# Side-chain replacements in a minibinder against a histidine phosphatase family protein

An aromatic residue marks this site: a helical phenylalanine near the end of the target chain, close to an exposed β-strand. The target is a histidine phosphatase family protein from Bacillota, possibly one domain of it, and the binder has 78 residues. All structures and binding outcomes here are computed, not measured.

Target sequence: MEDTIIYLIRHAETVDENGIRNTSEDSQMINEKEILSVQGEEQSKKLSENIELNNLDTIWSSSYTRAKATAKYIANTNNLPLNLDSNLNERKLGNLTELGEFMKDKKTRDPSQEQLLDREFKTSDGESAEETRQRMNKFFDKILKEYEGKRIAVISHRRFHKIFLTKLVRSK

Starting binder: MTLAEALQRNVQEALARYDARRARRGDDDPPEPEDPDDEVVVEPDDEDGGLRVIVPFRYGGRLRRIRVRIRPPRRRRR

Here is the predicted structure of the unmutated complex.
């Protein structure tokens, strides 16, 4: 039996590179539609030319515009349809004021990294890391069953990948 | 335990071992695995500057290998 190969790919550079927008609940809709920068389009095209990615069996992406835009070059190079699954979407942080207060209450040297690995913390409009992990597992359970022994590209986001790669913690 | 949970655990354990070995002074070579099918491989990806992690994965009593290639965060200077 051939190995199952998963390429876990972060979306390319966006126009709001350094911005966390401090906006209302409407900012989630704007965030979902954020586009790639000119450099991000070039990164995506260059990535699609990587020979390791030229014989994929299936390609899956977050439904967010920036992830789809990154994945489209790879899909085109492979002559494959691009599949979308909202379970691959970025972790919703929700209310940034509540997040800021939580970060102050749990002081660490890198609070945005360590406190965001707290399994159960979430803002009123956000997701906990555990909730993100659970929808992530739904996606991978499907893919691992359907594409055993296949080559799979998965385009997603920074916090999604962090939760996949790092053991979550609970403060008490 | 589901397939996804097993995959996630295996990847996280592989990365933790890789990081621990890199943190130790004077030990740049990991010990060889006793069984090739138990080998965890973590290697640099020259094109993207990321890591390629290949972990053994058991499900239903059969050993399977799942290669996970991890693309690093967007590159700033390296």
């Amino acid at each position: 039996m051939e190995d199952t190969i998963i390429y876990l790919i972060r979306h390319a550079e966006t126009v709001d590179e350094n911005g966390i927008r401090n906006t209302s609940e409407d900012s989630q809709m704007i965030n979902e539609k954020e586009i790639l920068s000119v450099q991000g389009e070039e990164q995506s095209k260059k990535l699609s030319e990587n020979i390791e990615l030229n014989n994929l069996d299936t390609i899956w992406s977050s439904s967010y515009t920036r992830a789809k835009a990154t994945a489209k070059y790879i899909a085109n190079t492979n002559n494959l349809p691009l599949n979308l699954d909202s379970n691959l979407n970025e972790r919703k942080l929700g209310n940034l004021t509540e997040l800021g207060e939580f970060m102050k209450d749990k002081k660490t040297r890198d609070p945005s990294q360590e406190q965001l690995l707290d399994r159960e913390f979430k803002t009123s409009d956000g997701e906990s890391a555990e909730e993100t992990r659970q929808r992530m597992n739904k996606f991978f359970d499907k893919i691992l069953k359907e594409y055993e022994g296949k080559r799979i590209a998965v385009i997603s986001h920074r916090r999604f990948h962090k939760i996949f790669l790092t053991k979550l913690v609970r403060s008490k | 335990m589901t397939l996804a949970e097993a995959l996630q655990r295996n990847v996280q354990e592989a990365l933790a071992r890789y990081d621990a070995r890199r943190a130790r002074r004077g030990d740049d070579d990991p010990p060889e695995p006793e069984d090739p099918d138990d080998e965890v491989v973590v290697e640099p990806d020259d094109e993207d500057g990321g890591l390629r992690v290949i972990v053994p994965f058991r499900y239903g009593g059969r050993l399977r290998r799942i290669r996970v290639r991890i693309r690093p965060p967007r590159r700033r200077r390296r």

In the starting model, the binder's first helix lies against target F164 and its neighbours, while its third strand pairs with the target strand from T4 to L8. Each mutant is compared with the template, the best design up to that point.

## The paired strand

The first replacement is R62P, in the binder's third strand, where the arginine only grazes target M1. The mutant shows essentially no change in predicted affinity, and the template stands. Proline makes no lasting contact, which suggests that little depends on this side chain.

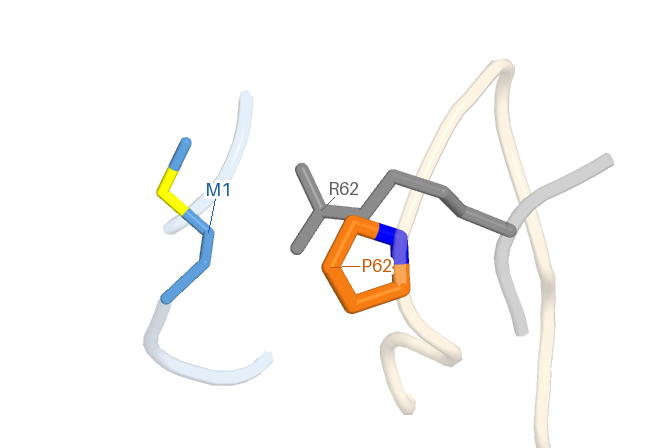
R62P near target M1, with the old side chain in gray, the new one in orange and target residues in blue. Here and below, any dashes link polar atoms that lie close in one sampled model; only those that persist from model to model count as bonds in the text.

R69V replaces a residue of the same strand that forms backbone hydrogen bonds with target I6 and L8, rests on Y7 and makes a salt bridge with E52. In a word, predicted binding is better, and by a large margin, so this mutant becomes the template. Valine gives up the salt bridge but keeps the backbone bonds and the Y7 contact. Its β-branched side chain favors strand geometry and may steady the pairing.

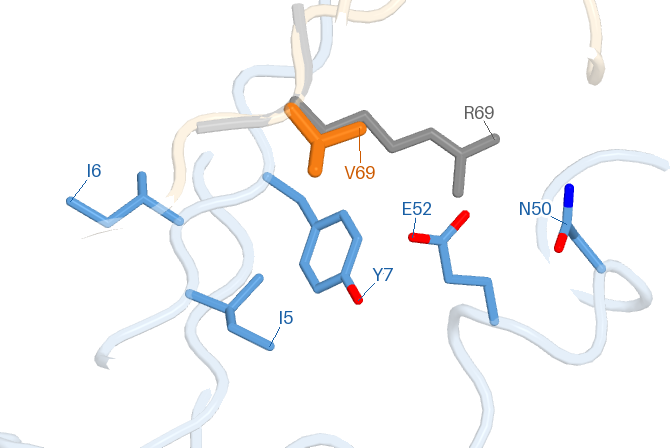
R69V with target I5, I6, Y7, N50 and E52.

## The first helix and outlying positions

The next mutant combines L3A, E47D and R75P. Binder L3 lies against target L144 and bonds through its backbone to D141. In the binder's loops, E47 brushes target N50 and R75 forms a salt bridge with target E13. The set is likely a setback for binding and is dropped. Alanine retains both contacts, while neither new loop residue holds on to the target. A smaller hydrophobic surface or the lost bridge could be responsible, but the effects cannot be separated.

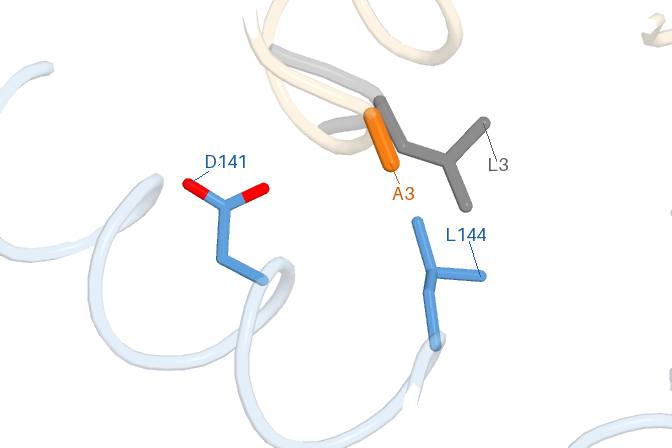
L3A beside target D141 and L144.

L3F, Q8V and V68L also come together. Besides the L3 contacts just described, binder Q8 touches target R133 and F164 and bonds to the I163 backbone, and binder V68 meets target L8. As far as modelled binding goes, the combination is highly detrimental. No reliable pose emerges. Crowding by the larger side chains or valine's poor fit to a helix are possible causes, though none is isolated.

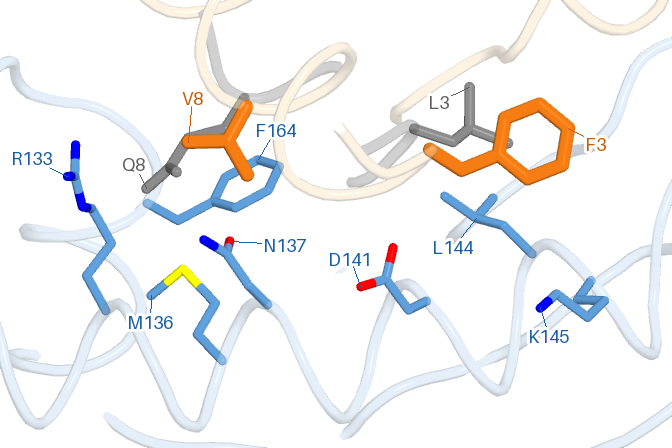
Q8V and L3F among target R133, M136, N137, D141, L144, K145 and F164.

Q12D alters a helix residue that hydrogen-bonds to the backbone of target I163, F164 and T166 and lies against L165 and T166. The computed verdict is a large loss. Aspartate forms a salt bridge with target R133 and touches K167, but the backbone bonds disappear. Glutamine's amide can donate hydrogen bonds to the carbonyls exposed at the end of a helix, whereas the shorter, charged aspartate cannot, which probably explains the result.

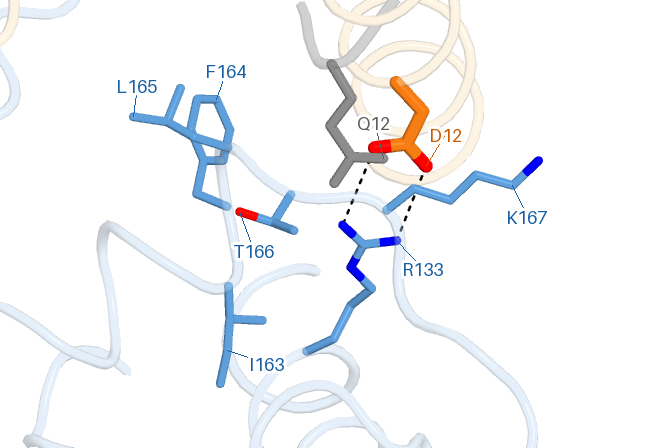
Q12D with target R133 and the stretch from I163 to K167.

Another mutant carries T2L, A4G and I66V. Binder T2 hydrogen-bonds to target D141, binder A4 nestles against target N137, F140 and D141, and binder I66 touches target T4. For predicted binding, the trio is detrimental. Leucine still touches D141 but loses the hydrogen bond, glycine hardly reaches the target, and valine contacts target I6 instead of T4. A looser hold at the start of the helix is plausible, although no single replacement can be blamed.

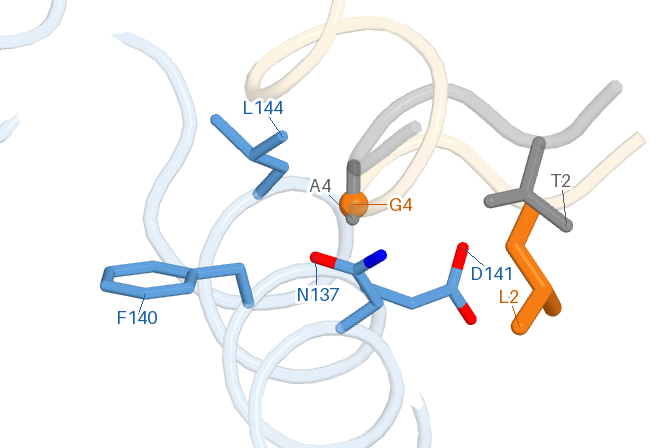
A4G and T2L near target N137, F140, D141 and L144.

Q8E, V11I and D45H follow. Binder Q8 contacts target R133, I163 and F164, binder V11 just reaches target F164 and L165, and binder D45 has no stable partner. This mutant shows a loss in predicted affinity. Glutamate gains a salt bridge with target R133 and a hydrogen bond to N137, but loses the bond to I163. Isoleucine settles on target F164, and histidine bonds to target E52, which loses its salt bridge with binder R52. These mixed changes do not identify a cause.

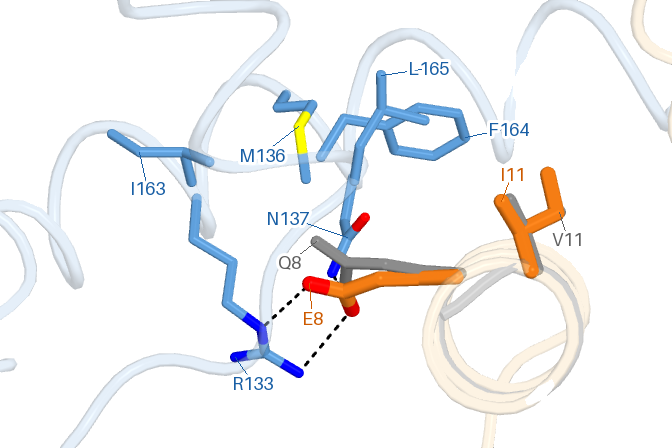
Q8E and V11I with target R133, M136, N137, I163, F164 and L165.

L7D replaces a binder leucine that rests on target F164. Put briefly, the prediction is far worse, and the model finds no dependable pose. Pressing a carboxylate against a nonpolar patch would strip it of water and sacrifice hydrophobic contact, a likely reason for the loss.

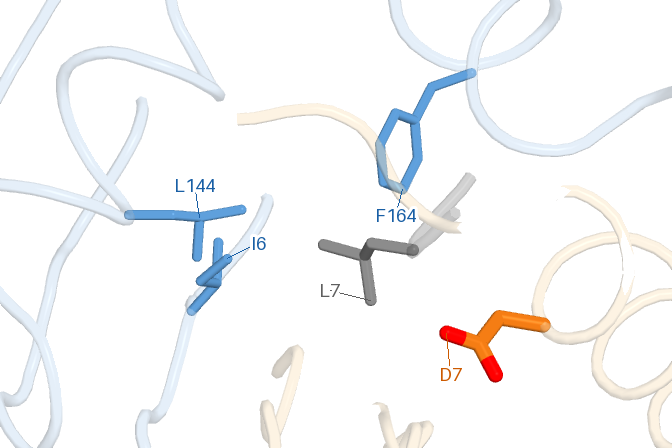
L7D laid onto the template's pose, with target I6, L144 and F164.

Farther along the helix, L15F changes a residue in contact with target L165. It is likely a step back for binding. Phenylalanine touches the same partner, while binder Q8 loses its contact with target F164. The ring may nudge the helix out of place, but the contacts do not settle this.

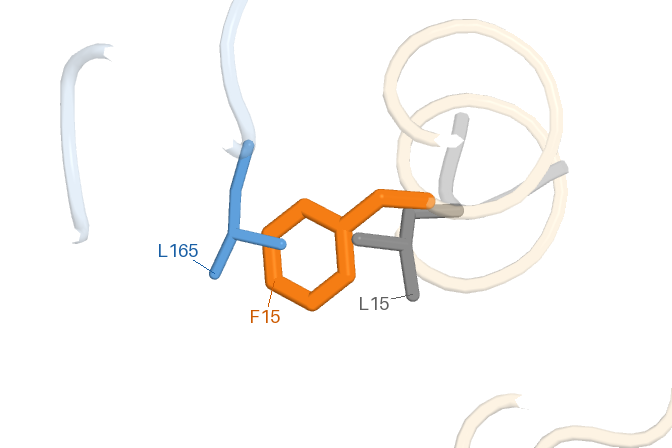
L15F against target L165.

A4L enlarges the binder residue that sits against target N137, F140 and D141. In terms of modelled binding, it is severely detrimental, and the binder can no longer be placed with confidence. The helices probably approach too closely here to admit a leucine.

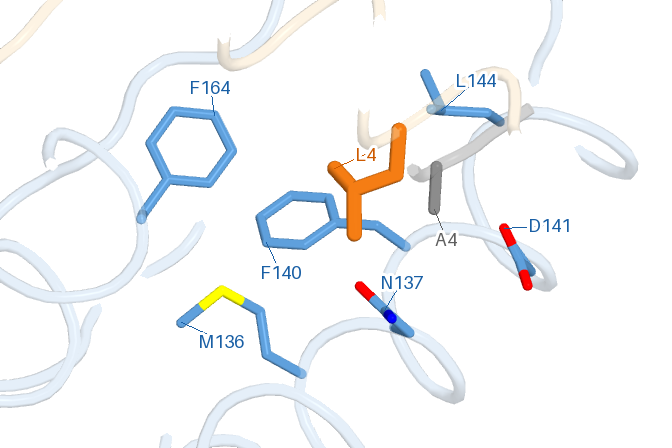
A4L among target M136, N137, F140, D141, L144 and F164.

## The C-terminal loop and the helix face

R74L lies in the binder's C-terminal loop, where the arginine leans on target Q43. The computed verdict is beneficial, and the mutant becomes the template. Leucine keeps that contact and adds one with target A12, suggesting that a compact nonpolar side chain fits this surface better than a long, charged one.

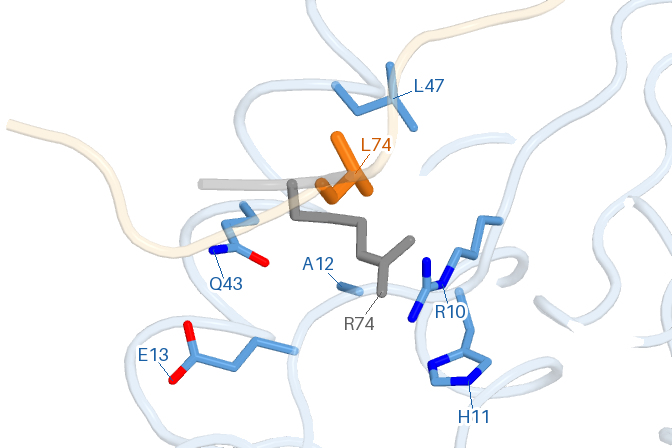
R74L with target R10, H11, A12, E13, Q43 and L47.

Q8L returns to the helix, where binder Q8 now touches target R133 and F164 and hydrogen-bonds to N137 and the I163 backbone. For predicted binding, the replacement is roughly neutral, and it is not kept. Leucine lies against target M136 and F164, so hydrophobic packing may offset the lost hydrogen bonds.

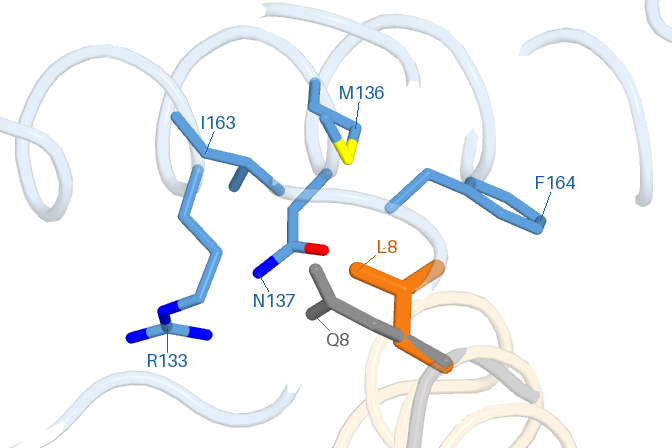
Q8L with target R133, M136, N137, I163 and F164.

Q12D is then made on this template, in which the glutamine bonds to the backbone of target F164 and T166 and touches L165 and T166. The mutant shows a large loss in predicted affinity. Aspartate again trades those contacts for a salt bridge with target R133, supporting the inference that the backbone bonds are worth more.

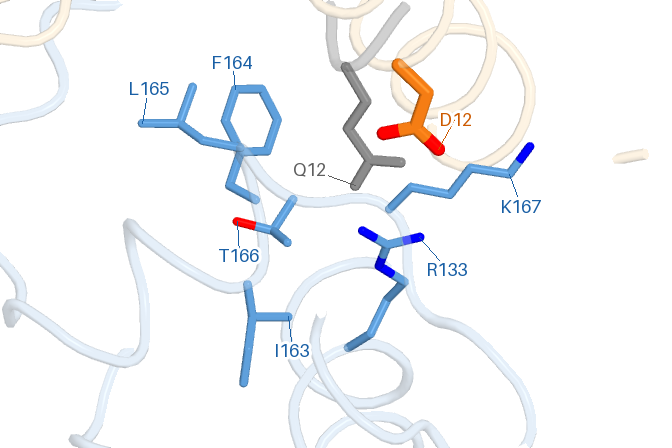
Q12D on the updated template, with target R133 and I163 through K167.

P72I replaces a binder loop proline that has no persistent target contact. In a word, modelled binding is worse. Isoleucine only skims target R10, and binder L74 loses its contact with target A12. The proline may serve to hold the loop in shape.

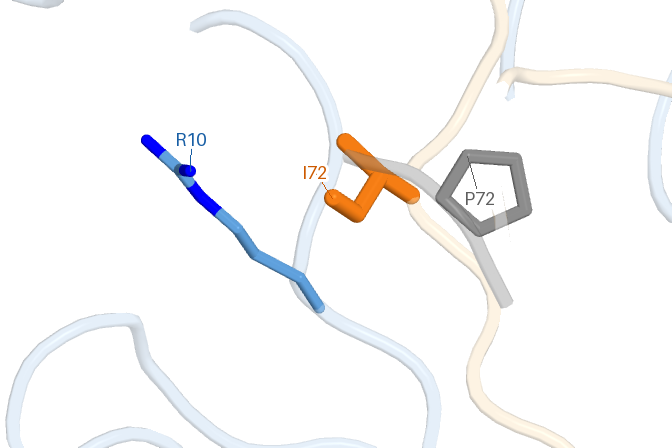
P72I near target R10.

A4S, D48N and R75Q are introduced together. Binder A4 sits against target N137, F140 and D141, binder D48 has no regular partner, and the backbone of binder R75 bonds to target Q43. The set is likely an improvement in binding, and all three are kept. Serine preserves the close fit and adds a hydrogen bond to target N137. Asparagine bonds to target N50 and E52, while glutamine scarcely touches Q43. The new bonds, or the removal of a negative charge near E52, may help, but no replacement can be credited alone.

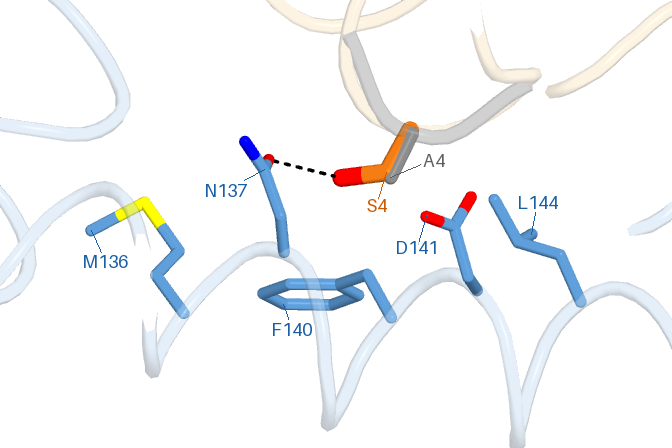
A4S with target M136, N137, F140, D141 and L144.

## The assembled interface

The best design carries A4S, D48N, R69V, R74L and R75Q. It is predicted to bind far better than the starting design, with a confidently modelled interface.

Final binder: MTLSEALQRNVQEALARYDARRARRGDDDPPEPEDPDDEVVVEPDDENGGLRVIVPFRYGGRLRRIRVVIRPPLQRRR

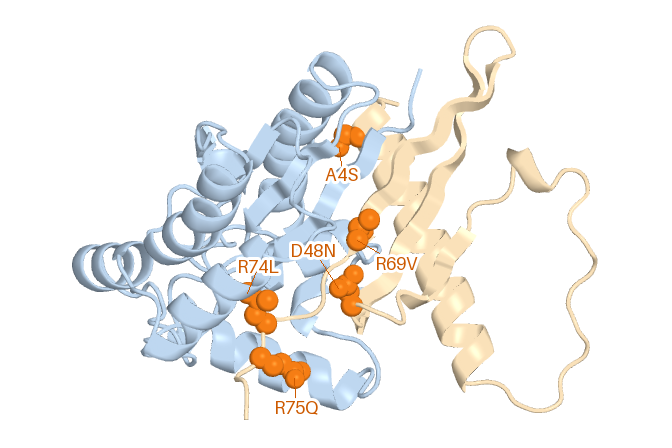
The final complex, with the target in pale blue, the binder in pale orange and side chains that differ from the start as orange spheres.

The predictions favor a binder strand paired with the backbone of target T4, I6 and L8, with valine at binder position 69 against target Y7. Along the binder helix, they favor a small residue at position 4 (alanine or serine), leucine at 7 against target F164, glutamine at 12 for the backbone around F164, and leucine at 15 against target L165. Position 8 accepts glutamine or leucine. In the binder's loops, proline at 72 and leucine at 74 are preferred, and asparagine at 48 is compatible with target N50 and E52.

The predictions argue against bulk at binder positions 4 and 15, aspartate at 7 or 12, and loss of the proline at 72. On this target, a new salt bridge to R133 is not expected to make up for lost backbone hydrogen bonds.